Interviewer: The target is a DUF4248 domain-containing protein from Spirosoma arboris: MALYKYRACFMTDIAKRAGYNDVTLFQCCLTPDDWIEMIKLGWVPYRKKMNPPVVQYLMDKFVPGYDH

The starting nanobody, numbered sequentially, is: QVQLQESGGGLVQAGGSLRLSCAASGRDDDIFLMGWFRQAPGKEREFVATIILPTGYTYYTDSVKGRFTISRDNAKNTVYLQMNSLKPDDTAVYYCAADSADGGLNLRDDDVDYWGQGTQVTVSS

Folding the sequences together gives this model.
């Protein structure tokens, strides 16, 4: 059963898809509520490759319609 | 490219407090995490606390929640670890750690980009 549309990837990969040339600018768009949700979904500090639930959250929020 | 310098370690009695500082210098404008790990003798280095610099959100390991507070200086890439209600089990070398936003080109996806040299904290009973 495929629960998530996206494989594990880096923040830089999502930032690029969202139209940011600079991942720092993308990271500044993440609110404290975003970080709370990412942590609930399994984000871990100092792990650069994010797990599929975190990737799906960010893709759904910042890259809507990617799979259309 | 980034140098991390810790300060504030020392000897303190159980129940006491210490404040650690870590200053980043060099190419520090793309650091997005700063925080602390610690290593007691004979043990692996363990995560303690981090702050996500763009938002100020903080994250702690369970054993220090409610006792330790991480914060930052808004004017500089300097972070602080306020350690209250210290226990002998908190005795360790404390290392500052940082990740940069564009350091994701490295091949180690489970690693810290920059380490400090460490500062000793000793809590006597």
């Amino acid at each position: 059963m495929a629960l998530y549309k996206y494989r594990a990837c880096f923040m830089t990969d999502i930032a690029k898809r969202a139209g940011y040339n600079d991942v720092t600018l993308f990271q500044c768009c993440l609110t404290p509520d975003d970080w709370i949700e990412m942590i609930k979904l399994g984000w871990v500090p100092y792990r650069k490759k994010m797990n599929p639930p975190v990737v799906q959250y960010l893709m759904d929020k910042f890259v809507p319609g990617y799979d259309h | 490219q980034v140098q991390l310098q810790e300060s504030g370690g020392g000897l303190v009695q159980a129940g006491g407090s210490l404040r650690l500082s870590c200053a980043a210098s060099g190419r520090d404008d793309d650091i997005f995490l700063m925080g602390w790990f610690r290593q007691a003798p004979g043990k692996e280095r363990e995560f303690v606390a981090t702050i996500i610099l763009p938002t100020g959100y903080t994250y702690y390991t369970d054993s220090v929640k409610g006792r330790f507070t991480i914060s930052r200086d808004n004017a500089k890439n300097t972070v602080y670890l306020q350690m209250n209600s210290l226990k002998p089990d908190d005795t360790a070398v404390y290392y500052c750690a940082a990740d940069s936003a564009d350091g994701g080109l490295n091949l180690r996806d489970d690693d810290v980009d920059y380490w400090g040299q460490g500062t000793q904290v000793t809590v006597s009973s």

Designer: Every structure and effect on binding here comes from computation rather than experiment.

Interviewer: What does asparagine in place of the binder's Tyr59 do?

Designer: Tyr59, in CDR2, rests against target Ile39 and Pro45. Computed binding goes down sharply, and no reliable pose emerges. A short, polar amide probably cannot cover that nonpolar patch.

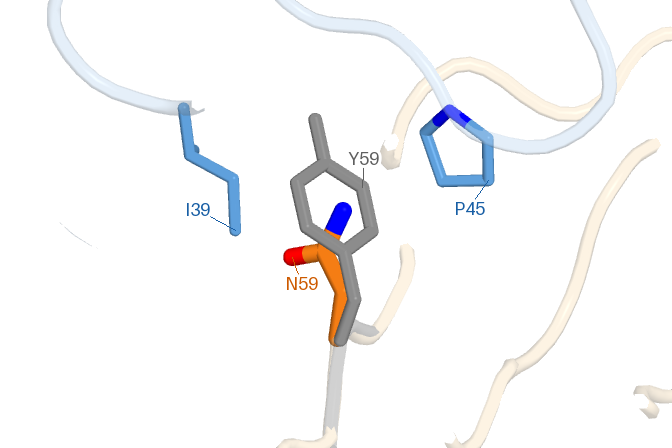
Asparagine replacing Tyr59 near target Ile39 and Pro45, with the old side chain gray, the new orange and the target blue. Each close-up shows one of several predicted models, with close polar atoms joined by dashes; the text goes by what most predictions agree on, which may be fewer bonds.

Interviewer: And serine in place of Thr55?

Designer: This CDR2 threonine contacts target Thr31, Pro32 and Trp35. The mutation is computed to be favorable and enters the parent sequence. Serine only grazes target Leu30 and Trp35, so the contacts don't explain the gain.

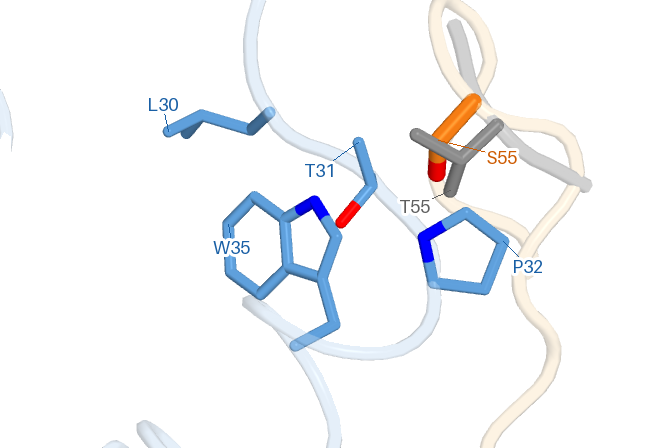
Serine replacing Thr55, with target Leu30, Thr31, Pro32 and Trp35.

Interviewer: What about tryptophan in place of Leu107?

Designer: Leu107, in CDR3, lies against target Phe10. The mutant is predicted to bind far worse and has no dependable pose. The double ring may be too bulky here.

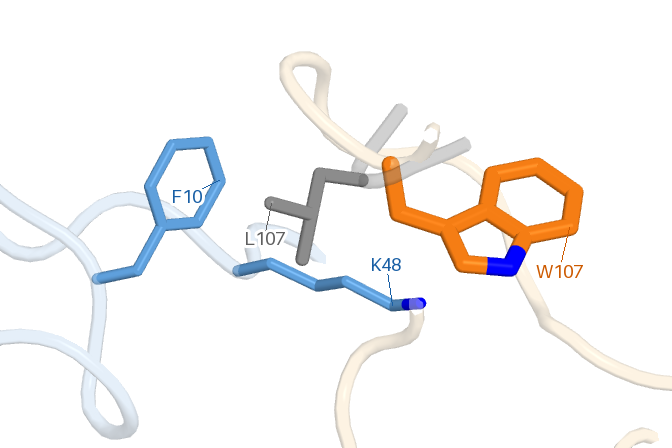
Tryptophan replacing Leu107, with target Phe10 and Lys48.

Interviewer: Suppose we put leucine in place of Phe32, isoleucine in place of Tyr57 and serine in place of Asp102.

Designer: Phe32, in CDR1, touches target Gln27 and Trp35. Tyr57, in CDR2, covers target Pro32, Trp35, Ile36 and Ile39, while Asp102, in CDR3, brushes target Thr12 and Val23. This mutant is expected to be a stronger binder, so all three mutations carry forward.

Leu32 keeps target Trp35, Ile57 keeps Pro32 and Ile36, and Ser102 skims Val23 and Thr24. The binder's Leu33 also gains target Pro45, and its Asp109 adds a hydrogen bond to the target's Lys48 backbone. Smaller side chains may let the nanobody settle better, but no single mutation can be credited.

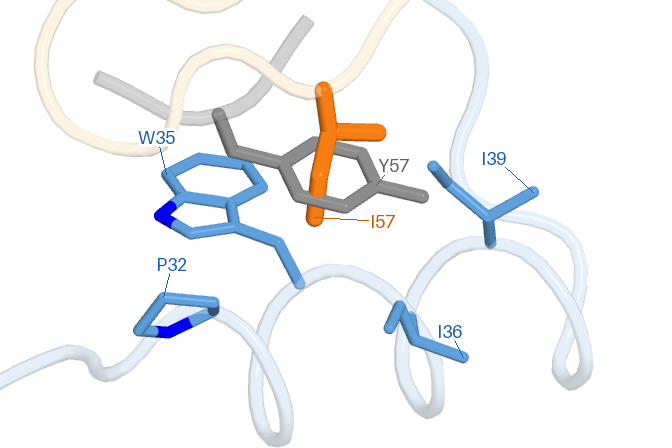
Isoleucine replacing Tyr57, with target Pro32, Trp35, Ile36 and Ile39.

Interviewer: How does valine in place of Ser55 fare?

Designer: In the current parent sequence, Ser55 sits against target Pro32. Valine is predicted to be beneficial and is kept. It holds Pro32 and adds target Trp35. Its shape resembles the original threonine, but without a hydroxyl it probably suits these nonpolar rings better.

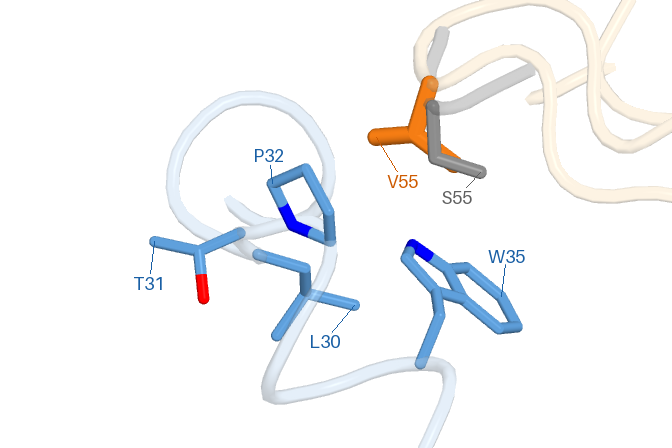
Valine replacing Ser55, with target Leu30, Thr31, Pro32 and Trp35.

Interviewer: What about serine in place of both Leu33 and Asp109, with asparagine in place of Arg108?

Designer: Leu33, in CDR1, contacts target Trp43, Pro45 and Tyr46. In CDR3, Arg108 grazes target Lys48, while Asp109 forms a salt bridge with target Arg47 and hydrogen bonds to the Lys48 and Lys49 backbone. The combination is computed to be strongly unfavorable, with no trustworthy pose. Losing either the nonpolar packing or the acidic anchor could be responsible.

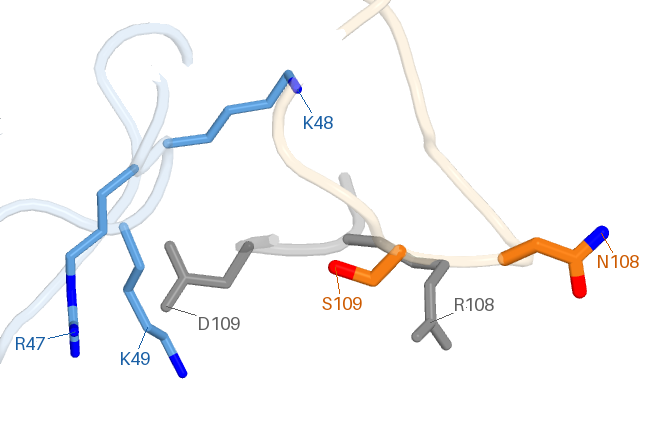
Serine replacing Asp109 and asparagine replacing Arg108, with target Arg47, Lys48 and Lys49.

Interviewer: And threonine in place of Gly104?

Designer: This CDR3 glycine makes no consistent contact with the target. Computed binding drops steeply, and the pose becomes uncertain. Contacts don't account for this, but the loop may need a backbone shape that glycine adopts easily.

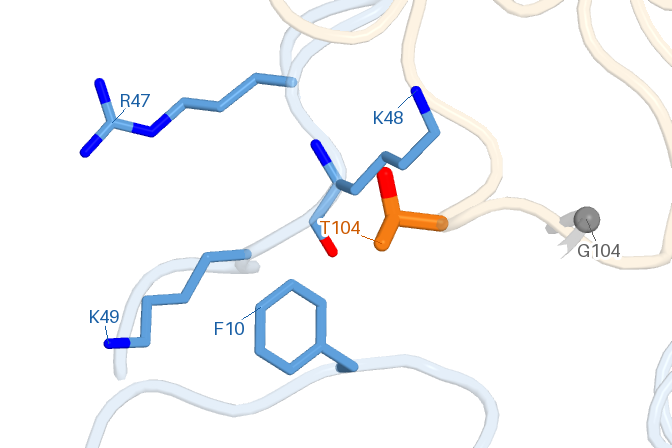
Threonine replacing Gly104, with target Phe10, Arg47, Lys48 and Lys49.

Interviewer: Take tyrosine in place of Ile52, with glutamate in place of both Leu107 and Asp109.

Designer: Ile52, in CDR2, meets target Trp35 and Trp43. Leu107 contacts target Phe10, and Asp109 grips target residues 47 to 49. The mutant is expected to be a much weaker binder.

Tyr52 retains only Trp35. Glu107 still touches Phe10 but brings a negative charge near target Asp13, and Glu109 merely brushes target Lys48. The binder's Leu32 also loses target Trp35, and its Ala101 loses a hydrogen bond to target Gln27. Repulsion and poorer fit may both contribute.

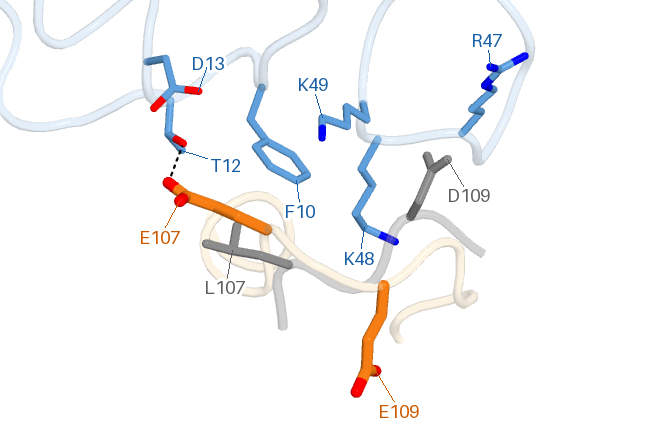
Glutamate replacing Leu107 and Asp109, with target Phe10, Asp13 and residues 47 to 49.

Interviewer: What happens with phenylalanine in place of Tyr59, glutamate in place of Asp99 and glutamine in place of Arg108?

Designer: Tyr59 covers target Ile39 and Pro45, and Arg108 lightly touches target Lys48. Asp99, in CDR3, lies against target Tyr46 and forms a salt bridge with Lys48. The set is predicted to be highly deleterious, leaving no reliable pose. The mutations look mild, and this mutant cannot separate their effects.

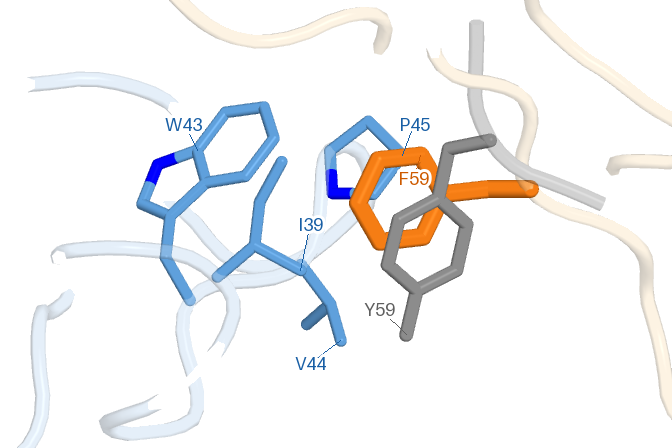
Phenylalanine replacing Tyr59, with target Ile39, Trp43, Val44 and Pro45.

Interviewer: And glutamate in place of Asp99 alone?

Designer: That isolates the contact with target Tyr46 and Lys48. Computed binding falls a long way, again without a credible pose. The charge is unchanged, so the extra methylene probably misplaces the carboxylate or crowds Tyr46. This could account for the previous result, leaving phenylalanine at 59 an open question.

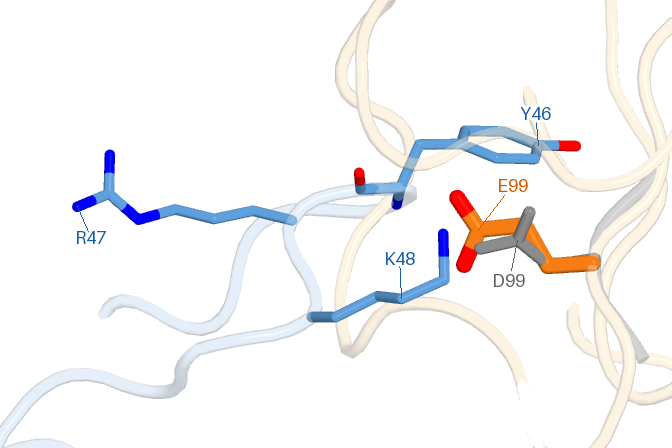
Glutamate replacing Asp99, with target Tyr46, Arg47 and Lys48.

Interviewer: How about glycine in place of Ala101?

Designer: Ala101, in CDR3, touches target Thr24, and its backbone hydrogen bonds to target Gln27. The mutant is predicted to bind much worse, and its pose is uncertain. Removing the methyl group may both cost packing and loosen the loop.

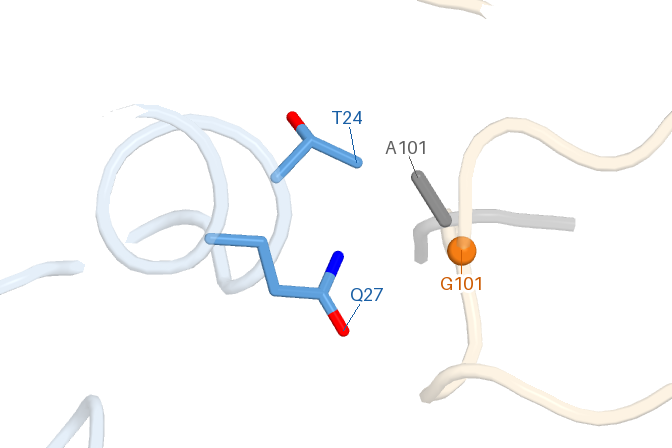
Glycine replacing Ala101, with target Thr24 and Gln27.

Interviewer: Consider tyrosine in place of each of Ile57, Ala101 and Asp113.

Designer: Ile57 contacts target Pro32 and Ile36, Ala101 meets target Thr24 and Gln27, and Asp113, in CDR3, forms a salt bridge with target Lys48. Together the mutations are computed to be very unfavorable.

Tyr57 touches target Ile36 and Ile39, and Tyr101 leans on Gln27 without the hydrogen bond. Tyr113 gives up the salt bridge to contact target Tyr46 and bond to its backbone. The binder's Leu107 and Arg108 gain contacts, including a salt bridge from Arg108 to target Asp13, but its Phe47, Ile52 and Asp109 each lose one. The added bulk may shift the whole fit.

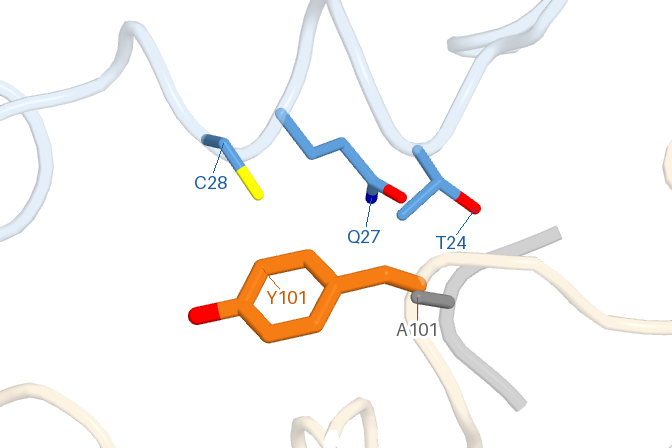
Tyrosine replacing Ala101, with target Thr24, Gln27 and Cys28.

Interviewer: What does phenylalanine in place of Leu107 do?

Designer: Leu107 is the contact with target Phe10. Computed binding goes down heavily, and no convincing pose remains. As with tryptophan, a rigid ring seems to fit poorly where leucine sits.

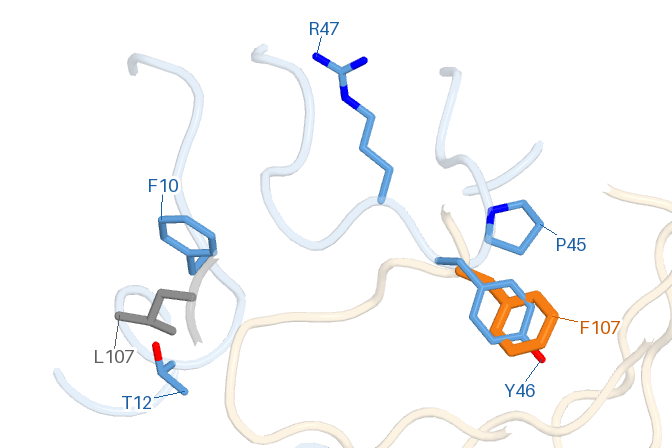
Phenylalanine replacing Leu107, with target Phe10, Thr12, Pro45, Tyr46 and Arg47.

Interviewer: And lysine in place of Asp30, leucine in place of Ile52 and threonine in place of Asp111?

Designer: Asp30, in CDR1, touches target Thr24, and Ile52 meets target Trp35 and Trp43. The backbone of Asp111, in CDR3, hydrogen bonds to target Lys48. A far weaker binder is expected, with no settled pose. Removing two acids and adding a lysine may be costly against the target's basic loop, though the altered branching at 52 could also matter.

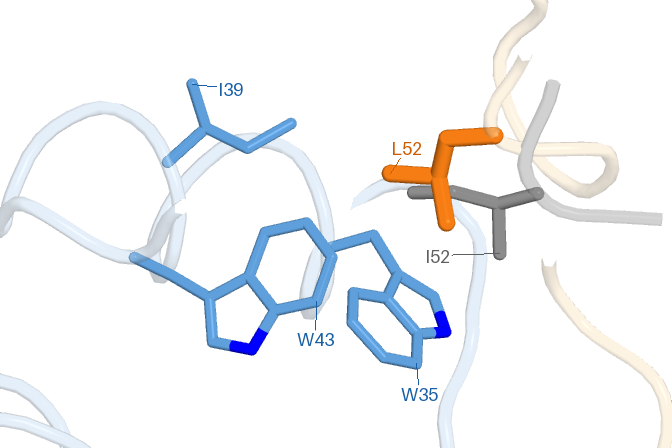
Leucine replacing Ile52, with target Trp35, Ile39 and Trp43.

Interviewer: What about threonine in place of Leu33, serine in place of Leu107 and proline in place of Arg108?

Designer: Leu33 spans target Trp43, Pro45 and Tyr46, Leu107 meets target Phe10, and Arg108 skims target Lys48. This combination is predicted to be severely deleterious.

Thr33 keeps only Tyr46, Ser107 just brushes Phe10 and Lys48, and Pro108 has no lasting contact. The binder's Leu105 gains target Thr12, but its Asp109 loses a hydrogen bond to Lys48. Reduced nonpolar packing is a plausible cause, and proline may also distort the loop.

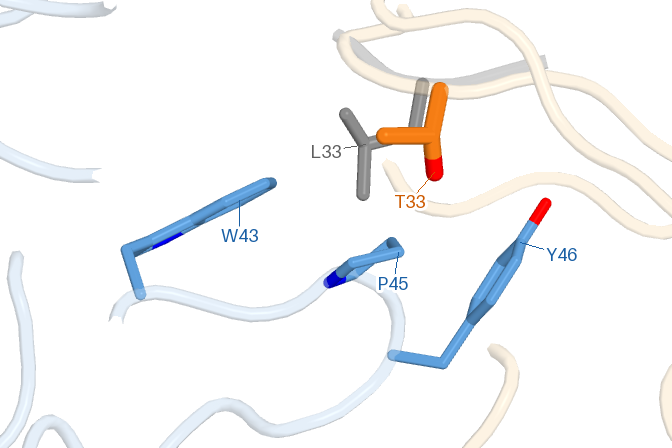
Threonine replacing Leu33, with target Trp43, Pro45 and Tyr46.

Interviewer: And isoleucine in place of Leu33, tyrosine in place of Ser102 and serine in place of Arg108?

Designer: Leu33 contacts those same three rings. Ser102 grazes target Thr12, Val23 and Thr24, and Arg108 grazes target Lys48. The mutant is predicted to bind far worse and lacks a reliable pose. Leucine's shape may matter, or tyrosine may crowd its neighbors. Every mutant altering Leu33 also alters Arg108, so their roles remain entangled.

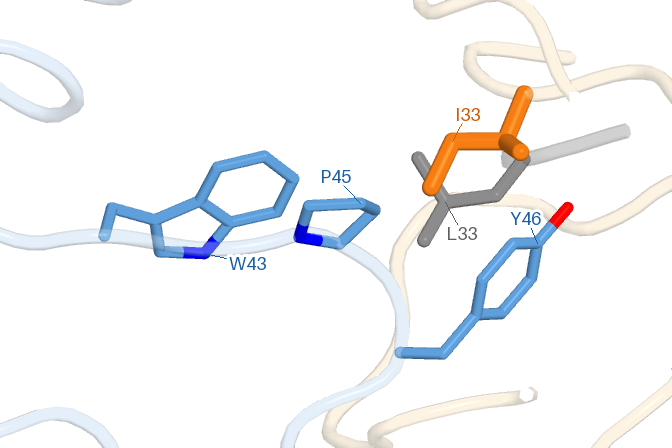
Isoleucine replacing Leu33, with target Trp43, Pro45 and Tyr46.

Interviewer: Which design comes out best?

Designer: The one carrying Leu32, Val55, Ile57 and Ser102. It is predicted to bind far better than the starting nanobody, with a confidently modelled interface: QVQLQESGGGLVQAGGSLRLSCAASGRDDDILLMGWFRQAPGKEREFVATIILPVGITYYTDSVKGRFTISRDNAKNTVYLQMNSLKPDDTAVYYCAADSASGGLNLRDDDVDYWGQGTQVTVSS

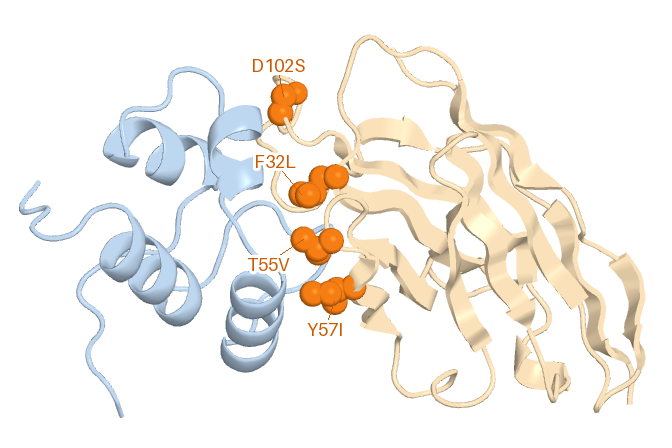
The final complex, target pale blue and binder pale orange, with side chains that differ from the start as orange spheres.

Interviewer: What does this target want from a binder?

Designer: The predictions favor enclosing target Tyr46 with the binder's Leu33, Phe37, Phe47, Thr50, Ala97 and Val112, with hydrogen bonds from Thr50 and the backbones of Gly35 and Ala97. They favor aspartates at 99, 109 and 113 facing target Arg47 and Lys48, and at 99 length matters as well as charge.

Around target Pro32, Trp35 and Ile36, they favor aliphatic side chains at binder positions 32, 52, 55 and 57, although only the gain from Val55 is isolated. Tyr59 suits target Ile39 and Pro45, Leu107 suits Phe10, and Ala101 suits Thr24. The changes to avoid are asparagine at 59, glutamate at 99, glycine at 101, threonine at 104 and aromatic rings at 107, each computed to be very unfavorable on its own.